Student: The target is ribosome-binding factor A from Spirochaetota, possibly one domain of it.
Target sequence: MPELRLKKVETLLQQEISIMINTNKVKDPRVSTLISVFRAEVSKDLNYAKIYVSGMVEEEQIEKSVHALNHAAGFIQAMLRKRLRIKKIPRLSFFQDRSIEEGFIINKKIEGLIS
Starting binder, the first reference: SSEYEKVLEKALKDVKKKIKKLEKKSPDNSKSEIIEIKVSKNGSAITIKFKIGDKEYFANIIINGKKYLIILAEIN

Predicted complex (target, then binder):
Amino acid sequence: MPELRLKKVETLLQQEISIMINTNKVKDPRVSTLISVFRAEVSKDLNYAKIYVSGMVEEEQIEKSVHALNHAAGFIQAMLRKRLRIKKIPRLSFFQDRSIEEGFIINKKIEGLIS
Amino acid sequence: SSEYEKVLEKALKDVKKKIKKLEKKSPDNSKSEIIEIKVSKNGSAITIKFKIGDKEYFANIIINGKKYLIILAEIN
């Protein structure tokens, strides 16, 4: 029961933060709009969330974006509070997603469907 | 899972339609070329970099259960 609730919050954070980044709502030029949330991990008490990001930019720009996103974490949390109907928005920390190796098999499936 | 595969197929067909509309707007009738794909560990986030002629684009796909969201924009 609590695990389904956490997964729903994690998915919601992934969607809403990605939308904010991709539509330039963070408004920091160090944040590339080509970055998206690849995974969100929310603590069981909903106090903390780790937000893992990746995108179609060089690693140096991902690092700059992560630094800027962490500086904007309070702003992003406040915007999420206005947008979402959940009582508690976790405190956000941003990290680079480094799970490239496990994506290879899915990449092959996607290439087959689109090409 | 079967639910994931069904929603992924729907999302990719939708992306393909959007890409074909962009190809029609290309002055040289250029076809799209996929440059790079990144996928999250659980498949819920997919980002695709592609080009049509000399213009580059990205498509960000987020899958949530039976639903999906697509953001597509030109890279400047």

Tutor: Every structure and every binding outcome we discuss comes from a computer model, not from a laboratory measurement.

Student: The first variant has two substitutions, E to K at position 36 and L to Y at position 69. E36 is in the binder's first strand, against the target's M56. L69 is in the fourth strand, against the target's I19. What happens?

Tutor: The pair is predicted to be advantageous, by a plain margin, so both substitutions carry forward into a new reference. K36 still rests against M56, and Y69 still rests against the target's I19. Elsewhere, the binder's I48 picks up the target's I114. These contacts hardly differ from the old ones, so they don't explain the gain, and the pair doesn't show which substitution matters more.

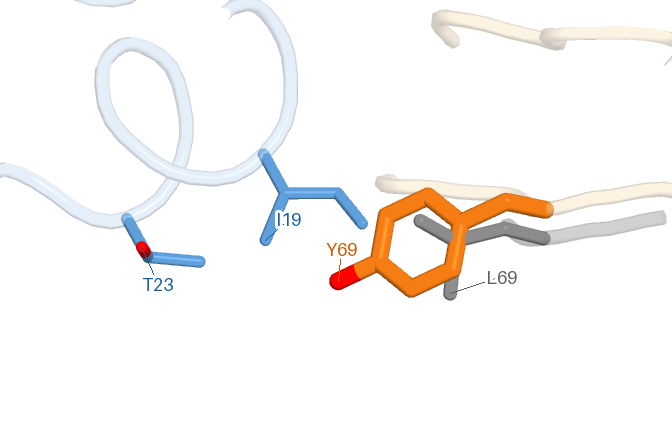
L to Y at position 69 of the binder, near the target's I19 and T23; the old side chain is gray, the new one orange and the target's residues blue. Dashes in these pictures mark polar contacts in a single prediction; only those that persist from model to model count as bonds in the text.

Student: Next is S to N at position 40, in the loop after the first strand. S40 sits against the target's F38. Does asparagine suit that spot?

Tutor: This variant is expected to be a weaker binder, so S40 stays. N40 keeps its contact with F38, and its side chain adds a hydrogen bond to that residue's backbone. The binder's E9 also gains contact with the target's L113. On paper that is more contact, not less, so the contacts don't account for the loss. One possibility is that asparagine is simply bulkier than serine in a tight place.

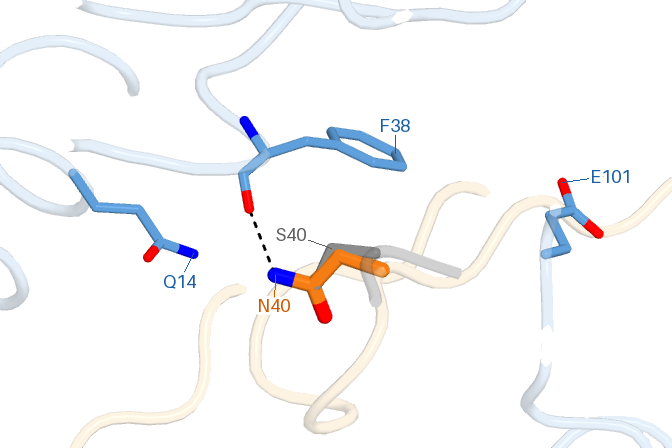
S to N at position 40 of the binder, with the target's Q14, F38 and E101.

Student: Now four at once: Y to V at position 4, K to Y at position 16, S to I at position 40 and G to F at position 43. Y4 and K16 are on the first helix. Y4 only grazes the target's I106, while K16 lies against I114 and its side chain hydrogen-bonds to the backbone of L113. S40 touches the target's F38, and G43, in the same loop, has no lasting contact.

Tutor: Together they are predicted to be severely damaging, and the reference is unchanged. The model no longer settles on a reliable placement for this binder, so there are no new contacts to read. Three of the four new side chains are hydrophobic or aromatic replacements for small or charged ones, which may disturb the fit, but the set can't say which one is at fault.

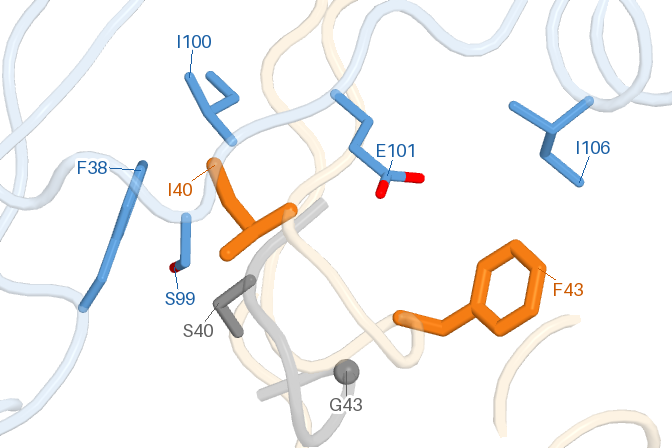
S to I at position 40 and G to F at position 43 of the binder, with the target's F38, S99, I100, E101 and I106.

Student: The next variant pairs S to I at position 40 with I to G at position 75. S40 still faces the target's F38. I75, in the loop at the binder's far end, sits against the target's L34.

Tutor: The prediction is again heavily damaging, and neither substitution is kept. The model finds no dependable arrangement of the two proteins, so the new contacts are unknown. Glycine has no side chain to offer L34, which may contribute, but isoleucine at position 40 could be just as responsible.

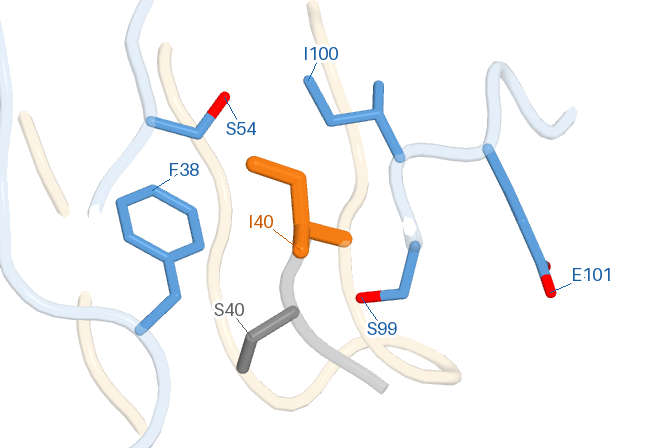
S to I at position 40 of the binder, with the target's F38, S54, S99, I100 and E101.

Student: Another set of four: K to F at position 16, K to H at position 36, K to Y at position 41 and S to E at position 44. K16 bonds to the backbone of the target's L113 and lies against I114. K36 rests on the target's M56. In the loop, K41 has no lasting contact, and S44 hydrogen-bonds to the target's Q14.

Tutor: This variant is expected to be a much weaker binder, and the reference stands. Once more the modelled complex is too uncertain to give contacts. Phenylalanine can't make the side-chain hydrogen bond that K16 makes, which is one plausible cost among four changes that can't be told apart.

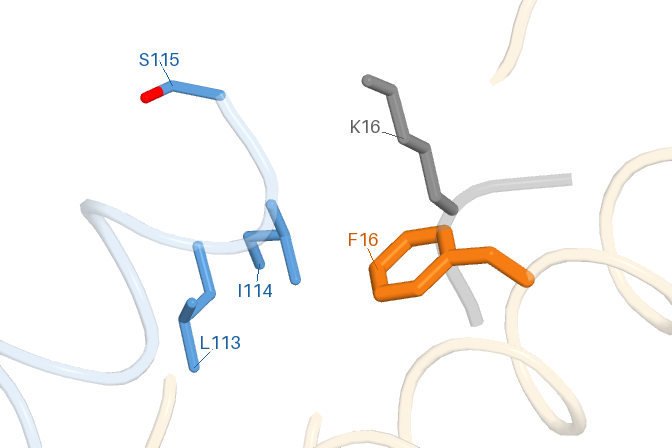
K to F at position 16 of the binder, with the target's L113, I114 and S115.

Student: A single substitution now: S to A at position 32, in the loop just before the first strand. S32 has only a glancing contact with the target's I114.

Tutor: It is predicted to be tolerated, with no real change in binding, so the reference keeps its serine. A32 has no steady contact with the target. That fits a residue at the margin of the interface, where there was little to lose.

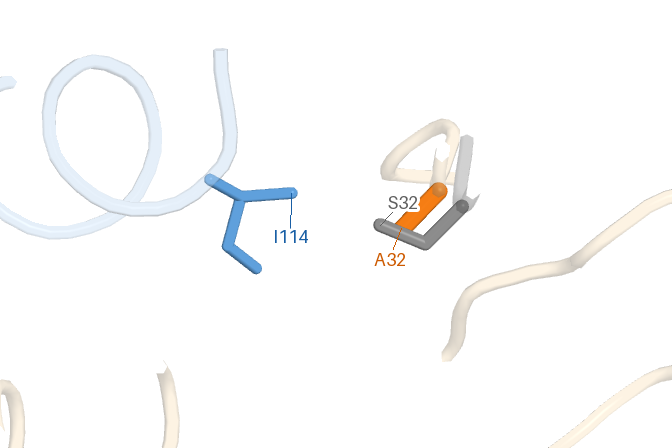
S to A at position 32 of the binder, with the target's I114.

Student: What about V to I at position 39? This residue ends the first strand and rests against the target's I106.

Tutor: Binding is expected to stay level, and valine remains in the reference. I39 holds the same contact with I106, while the binder's K16 loses its contact with I114. Valine and isoleucine are both branched and hydrophobic, so the near-equal result is probably a matter of like replacing like.

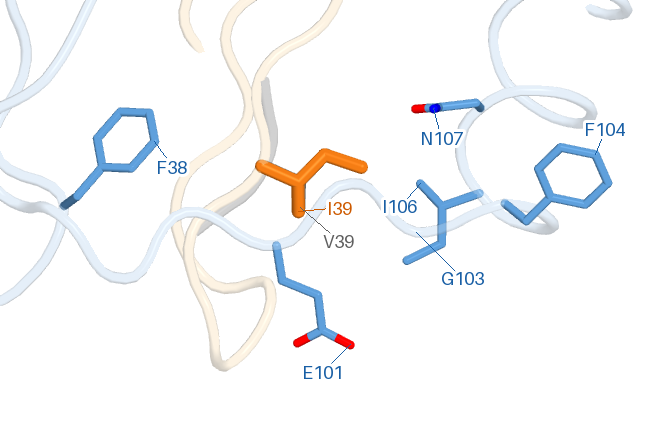
V to I at position 39 of the binder, with the target's F38, E101, G103, F104, I106 and N107.

Student: Next, A to F at position 73, near the end of the fourth strand. A73 has no lasting contact with the target.

Tutor: This one is predicted to be strongly advantageous, and F73 joins the reference. The new side chain reaches the target's N22, T33 and L34, and the binder's F58 gains contact with M56. Because this is a single substitution, the gain belongs to it. The likely reason is that a large aromatic side chain covers hydrophobic surface, L34 in particular, that alanine is too small to reach.

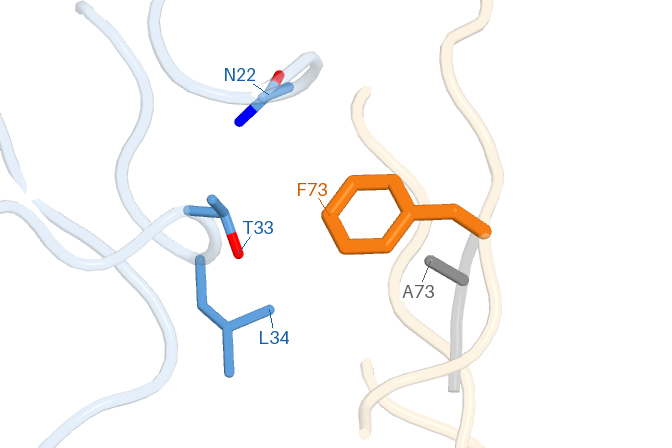
A to F at position 73 of the binder, with the target's N22, T33 and L34.

Student: Both proteins have an I19. In the binder's I19, on the first helix, I to V is the next substitution. The old side chain touches the target's I114.

Tutor: It is predicted to be tolerated, though the reference keeps isoleucine. V19 has no steady contact with the target. Valine is slightly shorter, which may be why I114 is lost, and the level outcome suggests that this contact contributes little.

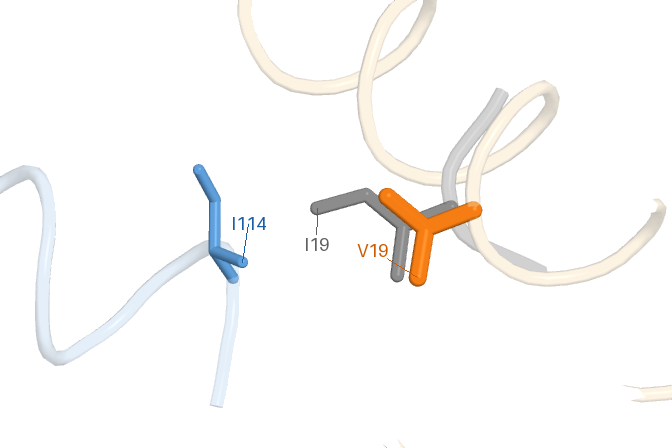
I to V at position 19 of the binder, with the target's I114.

Student: Back to the loop, with S to M at position 40 on its own. S40 is still against the target's F38.

Tutor: On its own, that substitution is predicted to be severely damaging, and S40 remains. The model loses confidence in how the two proteins fit together, so there is no new contact to describe. Methionine is much larger than serine, and crowding beside F38 is a reasonable inference.

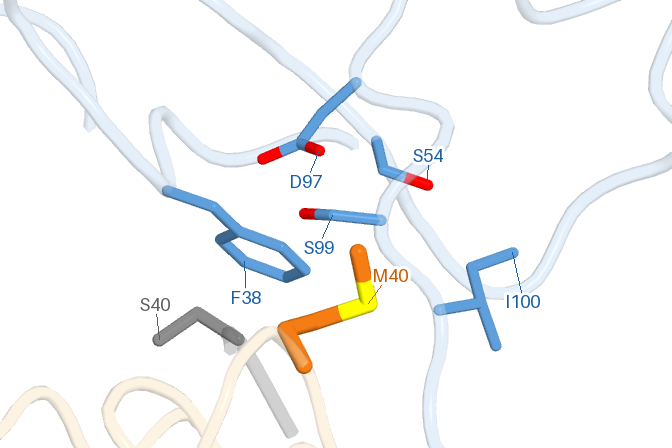
S to M at position 40 of the binder, with the target's F38, S54, D97, S99 and I100.

Student: One residue along, K to L at position 41. K41 just brushes the target's S99.

Tutor: No meaningful change is expected, and lysine stays. L41 turns up against the target's E102 instead. Around it, the binder's L12 gains I114, I37 gains E111 and I46 gains I110, while K16 loses L113 and I48 loses I110. These gains and losses may roughly cancel out.

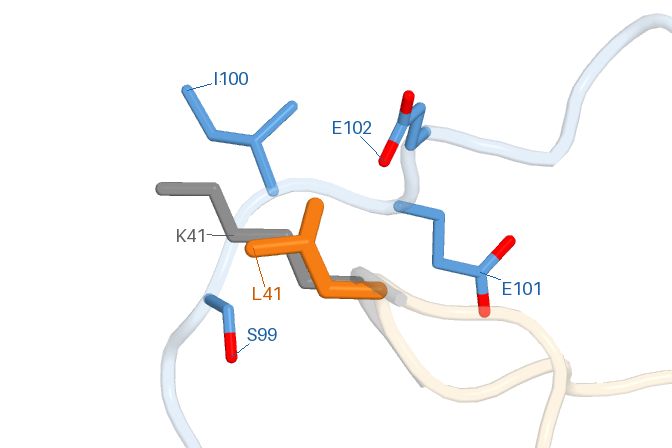
K to L at position 41 of the binder, with the target's S99, I100, E101 and E102.

Student: Four together: L to K at position 12, S to K at position 30, K to E at position 36 and Y to M at position 69. L12, on the first helix, touches the target's K109, I110 and L113. S30, in a loop, touches nothing steadily. K36 is against M56, and Y69 is now against Q15.

Tutor: As a set they are predicted to be tolerated, but none is adopted. K12 keeps only L113, K30 still has no steady contact, E36 still meets M56, and M69 meets the target's I19. The binder's I34 loses E111 and its I48 loses I110, yet its E5 forms a salt bridge with the target's K109. That attraction between opposite charges may offset some of the loss. A level total can hide effects that pull in opposite directions.

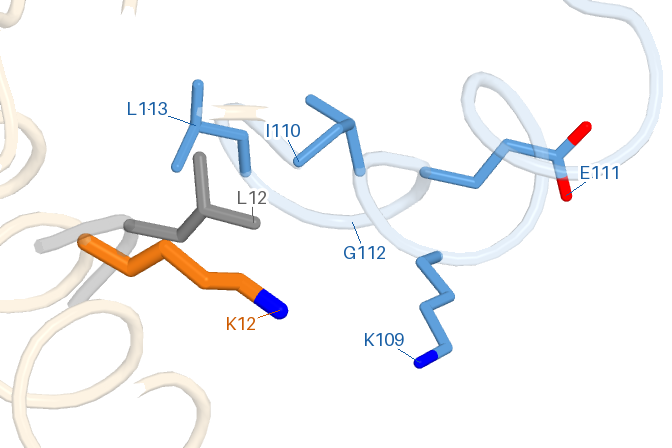
L to K at position 12 of the binder, with the target's K109, I110, E111, G112 and L113.

Student: Then K to Q at position 16 with K to R at position 41. K16 lies against the target's L113 and I114, and K41 grazes S99.

Tutor: Binding is predicted to hold steady, and both lysines stay in the reference. Q16 only skims L113, whereas R41 makes firmer contact with S99. Both replacements are polar and flexible like lysine, which may be why the pair does no harm.

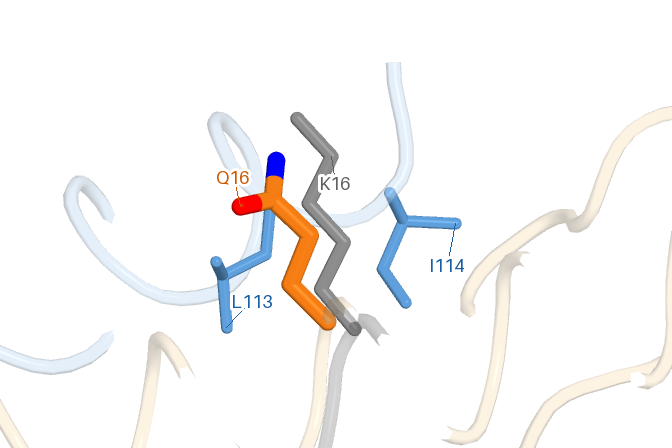
K to Q at position 16 of the binder, with the target's L113 and I114.

Student: The next variant joins S to N at position 40 with G to H at position 43. S40 is against the target's F38, and G43 has no lasting contact.

Tutor: It is expected to be a weaker binder, so neither substitution is kept. N40 again touches F38 and bonds to its backbone, and H43 hydrogen-bonds to the target's E101. The binder's K16 and K38 gain hydrogen bonds to S115 and S54, while K16 loses L113 and I48 loses I110. Asparagine at position 40 was unfavorable alone too, so it is the likelier cause, but H43 isn't cleared.

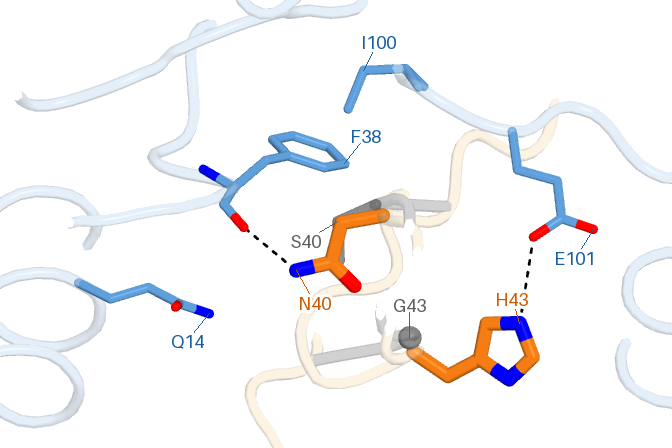
S to N at position 40 and G to H at position 43 of the binder, with the target's Q14, F38, I100 and E101.

Student: Another four: Y to F at position 4, E to K at position 9, Y to M at position 69 and F to A at position 73. On the helix, Y4 grazes the target's I106 and E9 grazes L113. On the fourth strand, Y69 meets Q15, and F73 meets N22, T33 and L34.

Tutor: This combination is predicted to be severely damaging, and the reference is retained. The model can't place the binder reliably, so the new contacts are unreadable. Returning position 73 to alanine removes the aromatic side chain that helped so much alone, which makes it the leading suspect, though not a proven one.

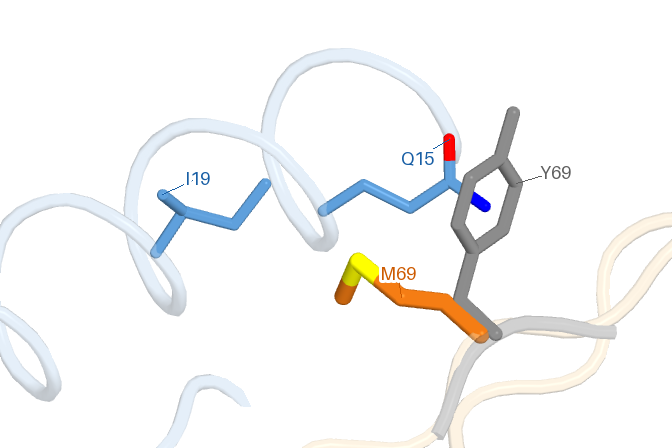
Y to M at position 69 of the binder, with the target's Q15 and I19.

Student: Now I to V at position 37 and Y to A at position 69. I37, in the first strand, touches the target's N107 and I110, and Y69 touches Q15.

Tutor: The pair is predicted to be tolerated, leaving the reference as it is. V37 keeps I110 but loses N107, and A69 still touches Q15. Valine remains hydrophobic, which probably preserves the main contact at position 37.

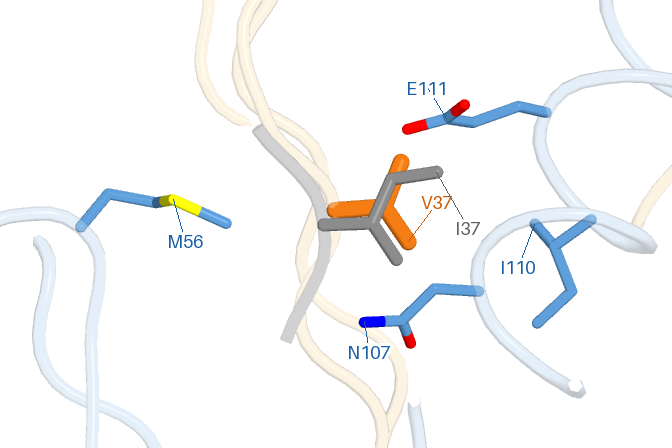
I to V at position 37 of the binder, with the target's M56, N107, I110 and E111.

Student: Four more: S to A at position 32, E to K at position 33, G to H at position 43 and T to L at position 47. S32 grazes the target's I114, E33 and G43 have no steady contact, and T47, in the second strand, touches F38 and M56.

Tutor: This variant is expected to be a stronger binder, by a plain margin, and all four substitutions enter the reference. L47 keeps F38 and M56 and adds S36 and G55. H43 now rests against I106, while A32 and K33 make no steady contact. The binder's I37 gains E111 and I46 gains I110, but K16 loses L113, and K38 loses its packing against F38 and G55. Leucine's larger hydrophobic side chain may explain the wider contact at position 47, but the gain belongs to the set.

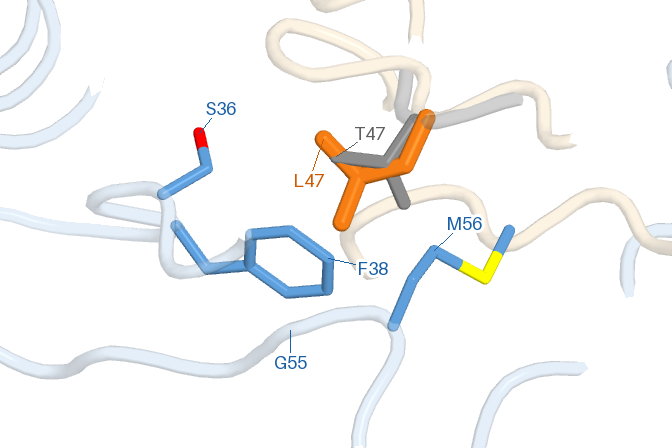
T to L at position 47 of the binder, with the target's S36, F38, G55 and M56.

Student: And V to S at position 39 with I to L at position 70? V39 is against the target's I106, while I70, in the fourth strand, makes no steady contact.

Tutor: Little change is predicted, and neither substitution is adopted. S39 has only passing contact with F38, E101 and I106, and L70 still has none. Serine is smaller and more polar than valine, so weaker contact makes sense, but the contacts don't show why binding holds up.

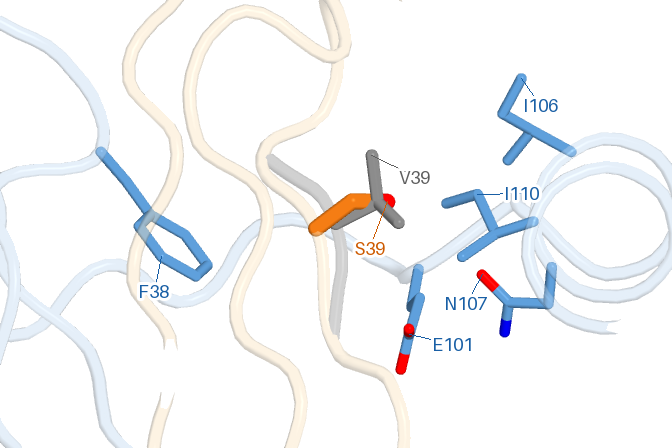
V to S at position 39 of the binder, with the target's F38, E101, I106, N107 and I110.

Student: Which design is the overall best, then?

Tutor: The current reference, which carries A32, K33, K36, H43, L47, Y69 and F73. It is predicted to be a far stronger binder than the starting design.
Final binder: SSEYEKVLEKALKDVKKKIKKLEKKSPDNSKAKIIKIKVSKNHSAILIKFKIGDKEYFANIIINGKKYYIILFEIN

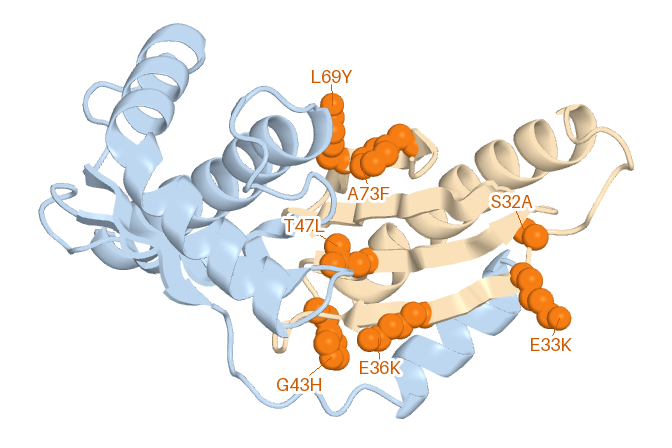
The whole final complex, with the target in pale blue, the binder in pale orange and the side chains that differ from the start as orange spheres.

Student: So what does this target want from a binder?

Tutor: The predictions favor broad hydrophobic contact with a few well-placed polar groups. The clearest lesson is at position 73, where a large aromatic side chain reaches the target's T33 and L34. Leucine at position 47 looks useful against F38 and M56, though it arrived with three other substitutions.

The binder's L12, I34, I37 and I48 form a hydrophobic patch against the target's I110, L113 and I114. Hydrophobic side chains suit it, and valine at position 37 is tolerated alongside another change. Even lysine at position 12 passes within a set of four, so no single contact there is shown to be essential. N60, which hydrogen-bonds to the target's N22 and S36, and N64, which bonds to T11, are worth keeping as polar partners, although neither was varied.

Position 40 calls for a small side chain. Asparagine and methionine are each unfavorable alone, and isoleucine appears only in damaging combinations. At position 16, lysine works and glutamine is tolerated in a pair, while both aromatic replacements fall in damaging sets.

Other positions are more forgiving. Position 39 accepts isoleucine, and serine in a pair. Position 41 accepts leucine, and arginine in a pair. Position 69 takes tyrosine, methionine or alanine in at least one acceptable combination, so tyrosine isn't clearly required. Position 36 gives no firm verdict on charge.

Avoid bulk at position 40, be wary of shrinking position 73, and don't count contacts as proof: asparagine at position 40 gains a hydrogen bond and is still predicted to bind less well.